Target: STAS/SEC14 domain-containing protein from Gammaproteobacteria

Target sequence: MEIHQISFAKISVLRKDLAEITVYNGADIDLNMVDEIHHYLSSIFSDSFSLLINKTNAYSTQLDALIQFGTLTAIDKIAIFAPNKLAKMSAEFSASIPSSTDLNIEVFTDRDEALAWLI

Starting nanobody (VHH), numbered sequentially along the chain: QVQLQESGGGLVQAGGSLRLSCAASAAVSSFAILGWYRQAPGKERAAAAAAFGNGIAVAADSVKGRFTISRDNAKNTVYLQMNSLKPEDTAVYYCAARRRRTSPYWYWGQGTQVTVSS

Folding the sequences together gives this model.
């Protein structure tokens, strides 16, 4: 399993078309950080790919970062793993911004269900 | 081709209010994203508030509870109501629009200066 670490996140390549992103606790995700992750993912994958966003850590995301995330290309599916009900509610609100534009996002409280959906 | 024209900027004392207007040459309901961006001196342009095609409106954390984005479809106009203004809100405010999530193109207005005195 290939692992990339950047200043604010761990990126784990789970399959040739799937990466898991775990943002470190306390990060505040801005526009440039979204572009940085997308650049890394585009350098790893030659075609479209899917993401598992692991929300086990507490972090925040700025409005223009959420907007930029919703405009990213080459992404097939996004599963958000939010391990409890409060995290799930928060994730569903945030995901509603990208989902207004046809991005295929689903929120899960079980990591194995999220992985099964990404097949 | 879409034209966006801002108005309503100016000088205001801290604690005051302003309402910015953005007239669009196309139906405001036709955009996936409508927004107000701002650029303070020496800083990068950043989103202050945005409205989406699904009806959700969001403000940036720095202005949450103070700024409200809204629209008037009959007038093809987008508004930014700015209350409890602070000197750090001083910036050029830009109206911006994007037709589709996957379109790379943003339409931008010319900008309107907002200056908040202490």
């Amino acid at each position: 399993m290939e692992i990339h670490q950047i200043s604010f996140a761990k990126i784990s390549v789970l399959r040739k078309d799937l990466a898991e992103i775990t943002v470190y606790n306390g990060a505040d995700i801005d526009l440039n950080m979204v572009d940085e992750i997308h650049h890394y993912l585009s350098s790893i994958f030659s075609d479209s790919f899917s993401l598992l966003i692991n929300k086990t850590n507490a972090y925040s995301t700025q409005l223009d970062a959420l907007i930029q995330f919703g405009t990213l290309t080459a992404i097939d599916k996004i599963a958000i793993f939010a391990p409890n009900k409060l995290a799930k509610m928060s994730a569903e609100f945030s995901a509603s911004i990208p989902s207004s534009t046809d991005l295929n996002i689903e929120v899960f409280t079980d990591r194995d269900e999220a992985l099964a959906w990404l097949i | 081709q879409v034209q966006l024209q801002e108005s309503g900027g100016g000088l205001v004392q801290a604690g005051g209010s302003l309402r910015l207007s953005c007239a669009a040459s196309a139906a405001v309901s036709s955009f996936a994203i409508l927004g107000w961006y701002r650029q303070a001196p020496g800083k990068e342009r950043a989103a202050a508030a945005a409205a989406f095609g699904n009806g959700i409106a969001v403000a940036a954390d720095s202005v949450k509870g103070r700024f409200t984005i809204s629209r008037d479809n009959a007038k093809n106009t987008v508004y930014l109501q700015m209350n409890s203004l602070k000197p750090e809100d001083t910036a050029v405010y830009y109206c911006a629009a994007r037709r589709r999530r996957t379109s790379p193109y943003w339409y931008w207005g010319q900008g309107t200066q907002v200056t908040v005195s202490s």

All structures and effects on binding described here were computed rather than measured.

## Design 1: I56V, R98F, R100G

The starting nanobody received I56V in CDR2 and R98F and R100G in CDR3. Ile56 had grazed the target's Ser96, Arg98 had rested against the target's Thr71, and Arg100 had no steady contact.

This design was predicted to bind more tightly and became the baseline. Val56 and Phe98 kept the same partners, and Gly100 stayed clear of the target. Nearby, the binder's Arg101 gained hydrogen bonds to the backbone of target Thr73 and Asp102, and its Pro104 met Thr73. Removing two positive charges may have helped CDR3 settle, but no single mutation could be credited.

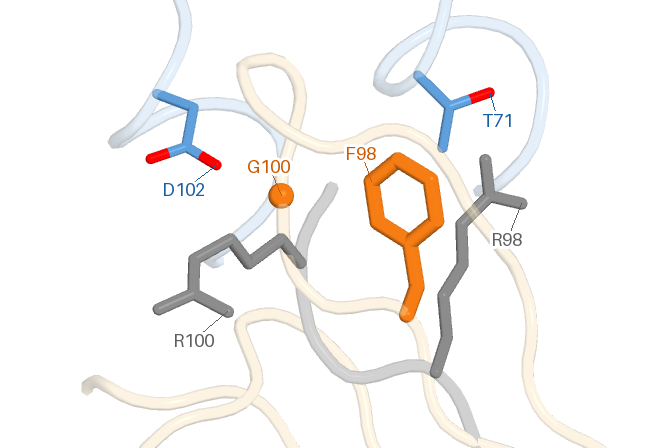
R98F and R100G near target Thr71 and Asp102, with old side chains in gray, new ones in orange and target residues in blue. The close-ups each come from a single predicted structure, whose polar contacts are dashed; the discussion ignores those that don't recur across predictions.

## Design 2: N54Y, P104R

N54Y replaced a CDR2 asparagine that had hydrogen-bonded to the backbone of target Ser96. P104R replaced the CDR3 proline lying against target Thr73.

The pair was predicted to bind much more weakly, and the baseline stood. The variant could not be placed reliably on the target. Tyrosine may have been too large to reproduce the short backbone hydrogen bond, or losing the rigid proline may have loosened CDR3.

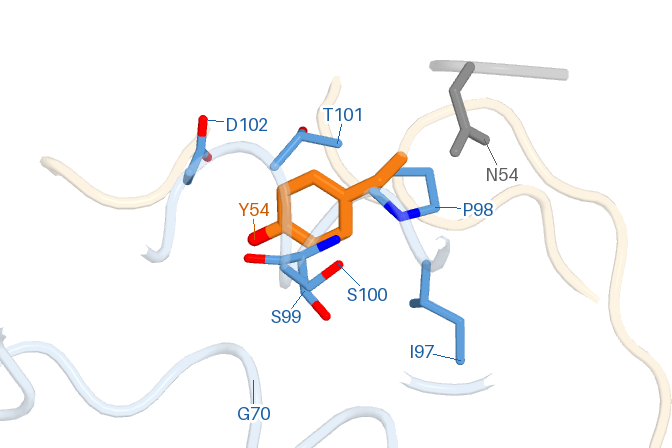
N54Y overlaid on the baseline pose, near target Ile97, Ser100 and Thr101.

## Design 3: G53S, T102S

G53S added a small polar side chain to CDR2, and T102S removed a methyl group from CDR3. Neither original residue had touched the target consistently.

The design was predicted to bind better, so both mutations joined the baseline. Ser53 formed a hydrogen bond to the backbone of target Ser100, while the binder's Ser102 made no lasting contact. Its Arg101 lost a contact with target Thr71 and the bond to Asp102. The new CDR2 hydrogen bond was the likeliest source of the gain, although G53S was not tried alone.

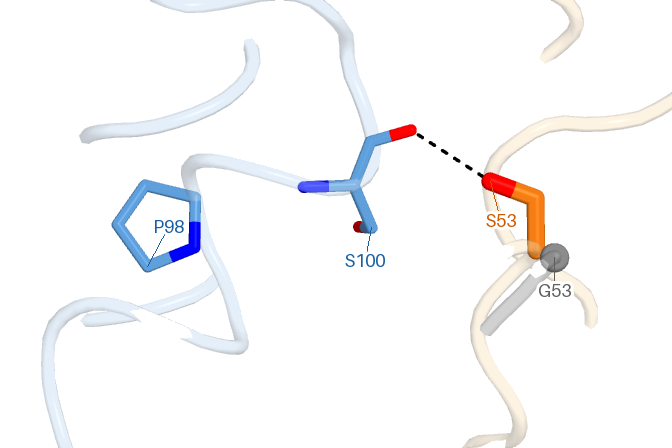
G53S beside target Pro98 and Ser100.

## Design 4: F98K

F98K put a lysine in place of the CDR3 phenylalanine that sat against target Thr71 and Thr101.

Predicted binding was far weaker, and Phe98 stayed. No dependable binding mode emerged. The ring probably covered the nonpolar parts of the two threonines better than a thin, flexible lysine could. Charge alone was an incomplete explanation, since the starting design had reached Thr71 with an arginine here, whose flat end group may partly stand in for a ring.

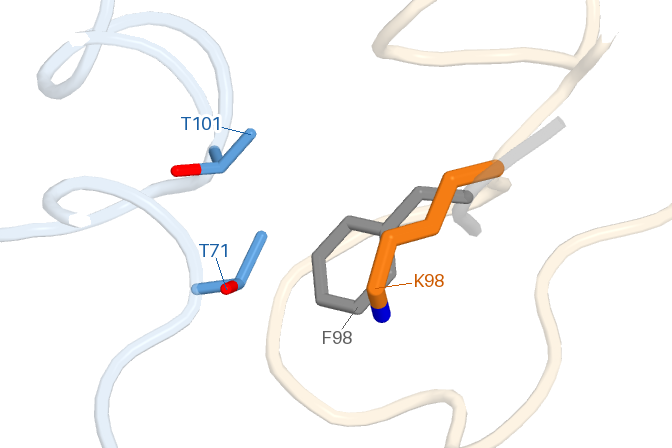
F98K with target Thr71 and Thr101.

## Design 5: F52K, R101N

F52K changed the CDR2 ring that contacted target Ile67, Ile97 and Ser100. R101N shortened the CDR3 arginine, which in this baseline hydrogen-bonded to the backbone of target Leu72 and Ile75 and lay along Thr101 and Leu103.

The variant was predicted to bind far worse and was dropped. Its position on the target was uncertain. Lysine would bring a charge between two isoleucines, and asparagine would probably fall short of the loop that arginine reached. Either could have accounted for the loss.

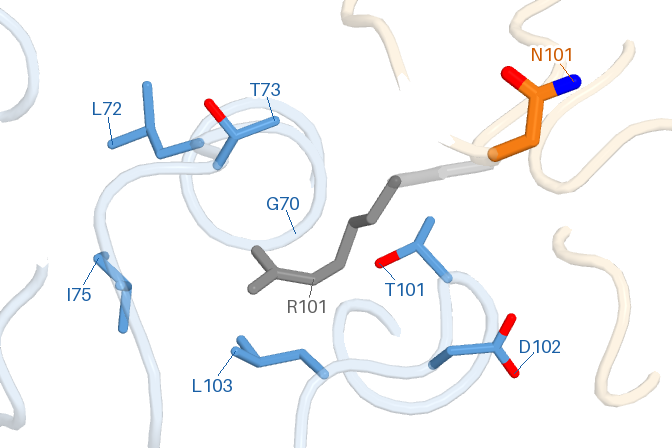
R101N superimposed on the baseline pose, with target Leu72, Ile75, Thr101 and Leu103.

## Design 6: R101N, P104G, W106L

Three CDR3 residues changed through R101N, P104G and W106L. Arg101 had bonded to the backbone of target Leu72 and Ile75, Pro104 had touched target Thr73, and Trp106 had covered target Ile67 and Thr71.

This combination was predicted to bind much more weakly, leaving the baseline unchanged. The model found no convincing arrangement for the complex. All three replacements were smaller, and glycine also adds flexibility, so CDR3 probably lost both contact surface and shape.

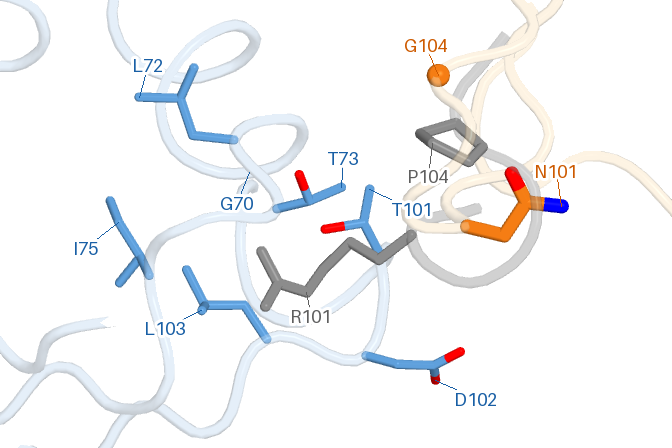
R101N and P104G laid over the baseline pose, near target Leu72, Thr73 and Ile75.

## Design 7: S53W, N54E, R101Y

S53W and N54E altered the CDR2 residues that bonded to the backbone of target Ser100 and Ser96, respectively. R101Y replaced the arginine bonded to the backbone of target Leu72 and Ile75.

Much worse binding was predicted, and none of the mutations was kept. The variant had no reliable pose. Exposed backbone carbonyls need well-placed hydrogen-bond donors: a charged glutamate side chain offers none, and the two bulky rings probably could not position theirs as the old residues had.

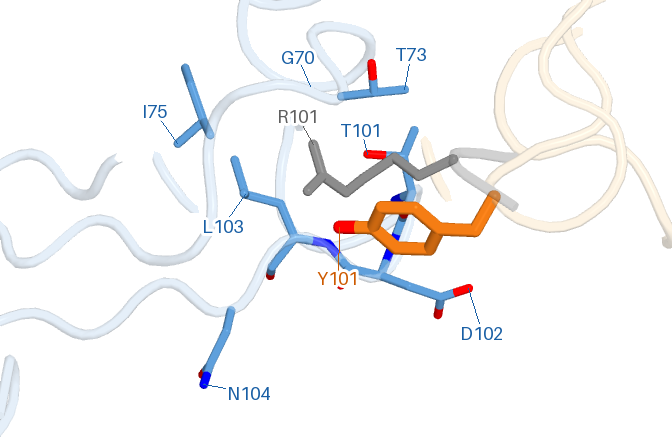
R101Y overlaid on the baseline pose, among target Thr73, Ile75, Thr101 and Leu103.

## Design 8: F52Y, V58A, P104I

F52Y added a hydroxyl to the ring contacting target Ile67, Ile97 and Ser100. V58A trimmed a CDR2 valine that leaned on target Leu63, and P104I replaced the proline next to target Thr73.

The design was predicted to bind far more weakly and was set aside. Its placement could not be resolved with confidence. Burying a hydroxyl near the isoleucines or removing the proline's constraint might have been costly, but the three effects could not be separated.

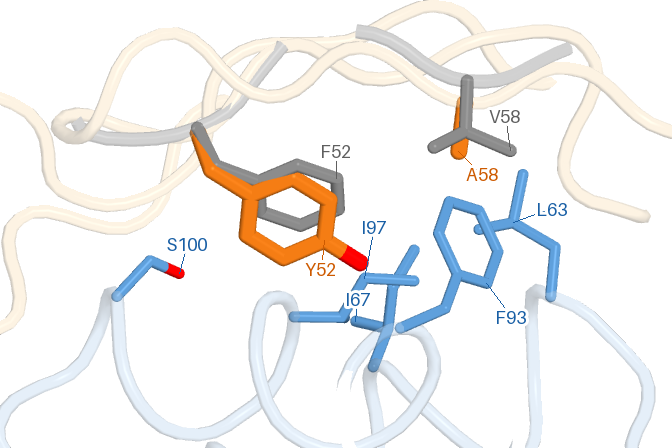
F52Y and V58A superimposed on the baseline pose, with target Leu63, Ile67 and Ile97.

## Design 9: R101S

R101S was made on its own. The arginine had bridged two parts of the target, bonding to the backbone of Leu72 and Ile75 while resting on Thr101 and Leu103.

With serine, the nanobody was predicted to bind far worse, so Arg101 was retained. The binder's Ser101 hydrogen-bonded to target Ser100 instead, and the whole pose shifted. Binder Ala32 and Ile33 left target Thr101, and Phe52 left target Ile67. New contacts formed from Ala32 and Phe52 to target Pro98, and from Val58 to target Phe93. This suggested that the arginine's long reach and multiple donors held the entire nanobody in register.

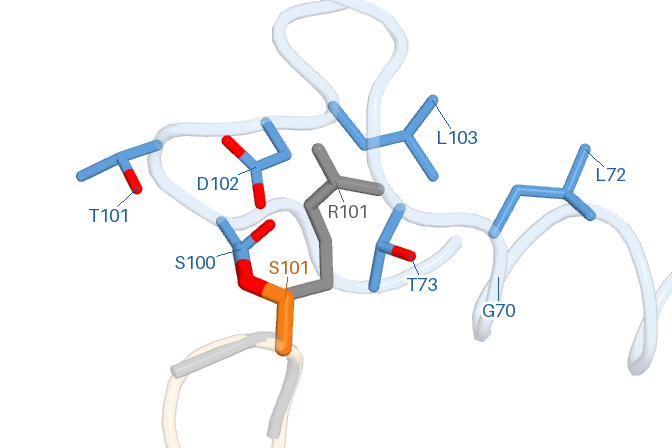
R101S with target Leu72, Ser100, Thr101 and Leu103.

## Design 10: V58A

V58A alone removed two methyl groups from the CDR2 residue that lay against target Leu63.

This design was predicted to bind more tightly and became the new baseline. Ala58 only brushed target Leu63 and Ile97, so the contacts did not explain the gain. A smaller side chain may have let the neighboring residues seat more comfortably. The result also pointed to F52Y or P104I, or both, as the trouble in design 8.

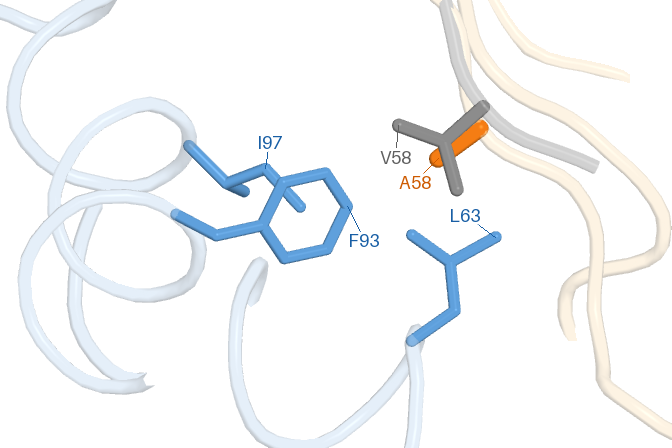
V58A near target Leu63, Phe93 and Ile97.

## Design 11: A32T, F98Y, R101W

A32T enlarged a CDR1 residue touching target Thr101, and F98Y added a hydroxyl to the ring against target Thr71 and Thr101. R101W replaced the arginine bonded to the backbone of target Leu72 and Ile75.

The prediction was for much weaker binding, and the baseline held. No trustworthy pose was obtained. All three positions bordered target Thr101, so the extra bulk may have crowded it. Losing the arginine's hydrogen bonds could also have been enough.

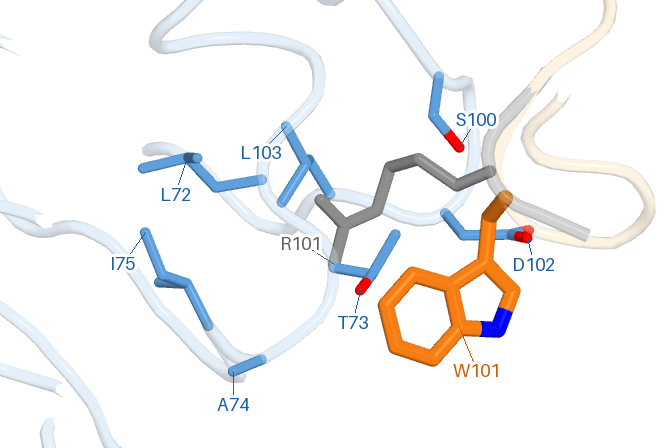
R101W with target Leu72, Ile75 and Leu103.

## Design 12: N54I, A58R

Both mutations were in CDR2. N54I replaced the asparagine that bonded to the backbone of target Ser96 and touched Ser100, while A58R replaced the alanine in light contact with target Leu63 and Ile97.

The pair was predicted to bind much worse and was not carried forward. The model left its orientation unsettled. An isoleucine side chain cannot hydrogen-bond, and arginine would put a long, charged group at a nonpolar spot where alanine had outdone valine.

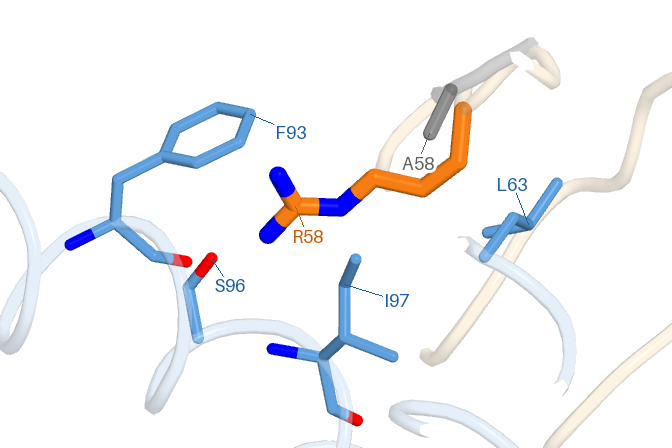
A58R laid over the baseline pose, near target Leu63, Phe93 and Ile97.

## Design 13: F52L, A58F, R101Q

F52L removed the ring from beside target Ile67, Ile97 and Ser100, and A58F introduced one where alanine had skimmed target Leu63 and Ile97. R101Q replaced the arginine that reached the backbone of target Leu72 and Ile75.

This variant was predicted to bind far more weakly, and the baseline remained. It did not dock in any convincing way. Moving bulk from position 52 to 58 may have spoiled the fit, while glutamine is shorter than arginine and has fewer donors.

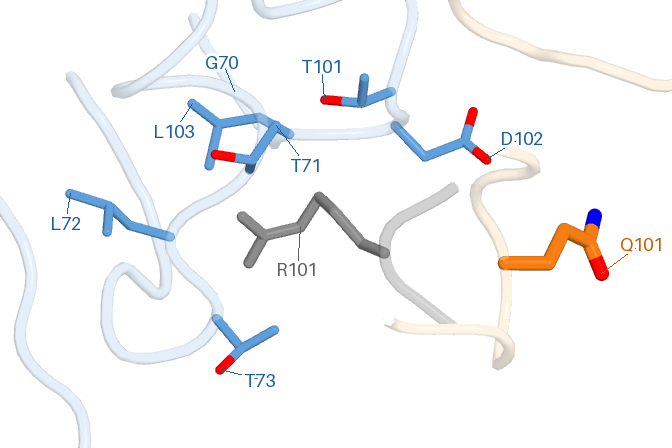
R101Q overlaid on the baseline pose, with target Leu72, Thr101 and Leu103.

## Design 14: S103D, Y105G

S103D added a negative charge to CDR3, and Y105G removed a ring from the same loop. Neither old residue had a steady partner on the target.

The design was predicted to bind about as well as the baseline, which was kept. The binder's Asp103 and Gly105 also stayed off the target, which probably explained why such large chemical changes mattered so little.

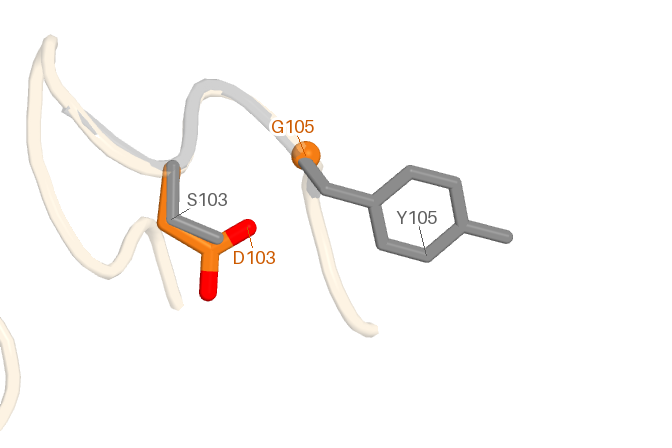
S103D and Y105G, with no target residue close enough to draw.

## Design 15: A57Q, Y105G

A57Q in CDR2 was paired with Y105G in CDR3. Both original side chains had lacked persistent target contacts.

Predicted binding was essentially unchanged, and neither mutation was adopted. The new residues made no steady contacts either. Tyr105 again appeared dispensable, even though both its neighbors, Pro104 and Trp106, touched the target.

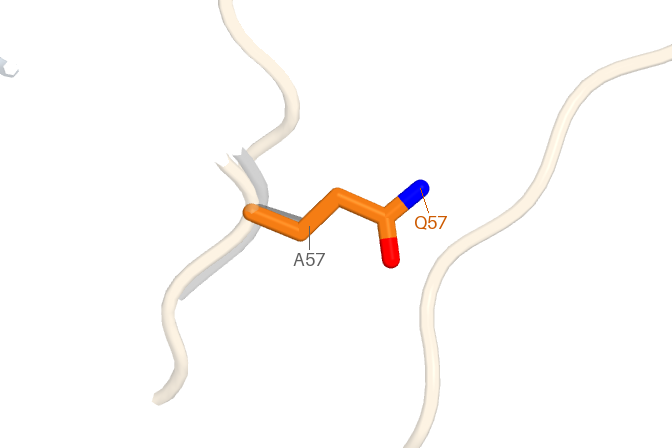
A57Q, with no target residue near enough to show.

## Design 16: A58G, A59V, P104I

A58G and A59V changed adjacent CDR2 alanines that both grazed target Leu63, with Ala58 also brushing Ile97. P104I replaced the proline resting on target Thr73.

The variant was predicted to bind much more weakly and was discarded. Gly58 and Val59 still touched Leu63 lightly, but the Ile97 contact was gone and Ile104 only skimmed Thr73. These small differences did not fully explain so large a drop. Adding a glycine and removing a proline may have made both loops less rigid.

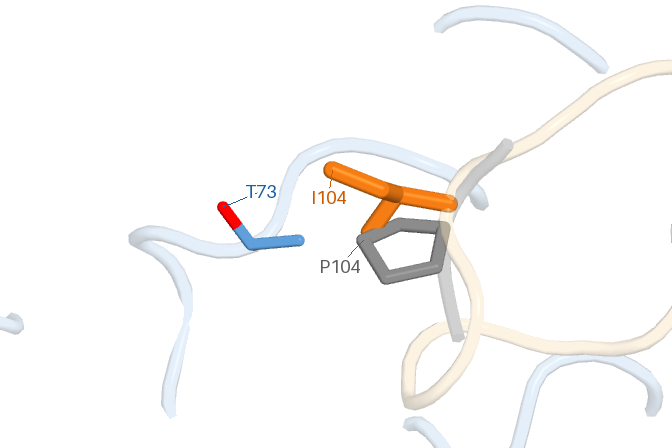
P104I beside target Thr73.

## Design 17: R101Y, P104T

R101Y and P104T changed the two CDR3 residues facing the target loop from Leu72 to Ile75. Arg101 had bonded to its backbone, and Pro104 had lain against Thr73.

Far worse binding was predicted, so the baseline stayed. No well-defined complex emerged. Tyrosine probably could not replace the arginine's several donors, and threonine would not restrain the loop as proline did.

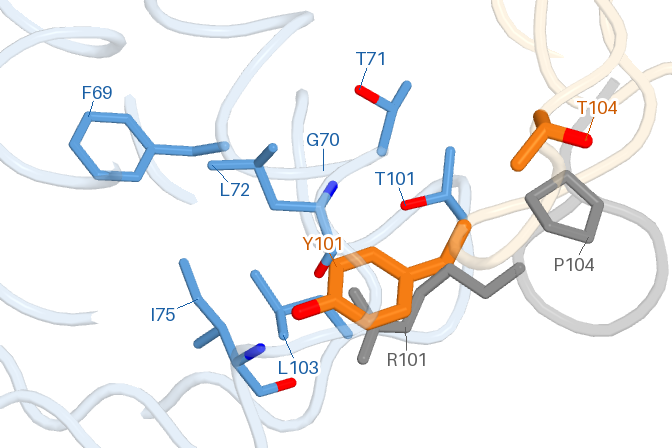
R101Y and P104T superimposed on the baseline pose, near target Leu72, Ile75 and Thr101.

## Final design

Design 10 was the best overall, carrying G53S, I56V, V58A, R98F, R100G and T102S. It was predicted to bind far more tightly than the starting nanobody, with moderate confidence in the modelled interface.

Final sequence: QVQLQESGGGLVQAGGSLRLSCAASAAVSSFAILGWYRQAPGKERAAAAAAFSNGVAAAADSVKGRFTISRDNAKNTVYLQMNSLKPEDTAVYYCAAFRGRSSPYWYWGQGTQVTVSS

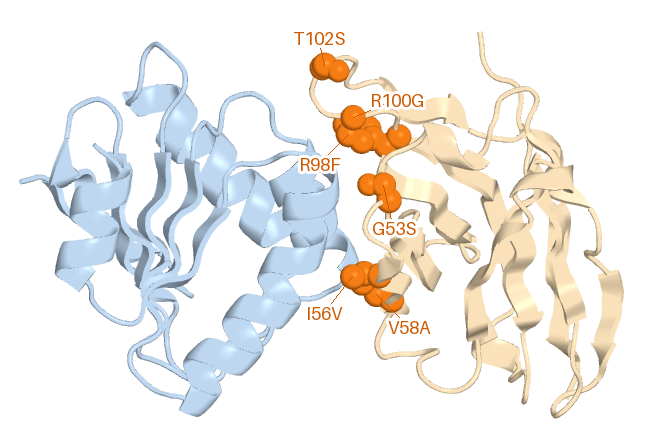
The final complex, with the target in pale blue, the binder in pale orange and side chains that differ from the start as orange spheres.

## What the predictions favored

The predictions favored arginine at binder position 101, donating hydrogen bonds to the target's loop backbone at Leu72 and Ile75. Small polar residues, Ser53 and Asn54, suited the helical backbone at target Ser100 and Ser96.

Aromatic side chains covered the target's helices: Phe52 on Ile67 and Ile97, Phe98 on Thr71 and Thr101, and Trp106 on Ile67 and Thr71. Alanine was preferred to valine at binder position 58, and Pro104 fitted against target Thr73. The binder's Ala32 and Ile33 also met target Thr101, while framework Ala47 touched target Leu63 and hydrogen-bonded through its backbone to Asp64.

The clearest things to avoid were serine at binder position 101 and lysine at 98, each tested alone. Every variant that replaced Phe52, Asn54, Arg101 or Pro104 was predicted to bind far worse, though nearly all carried other mutations too. Binder positions 57, 103 and 105 tolerated the changes tried, without a predicted gain.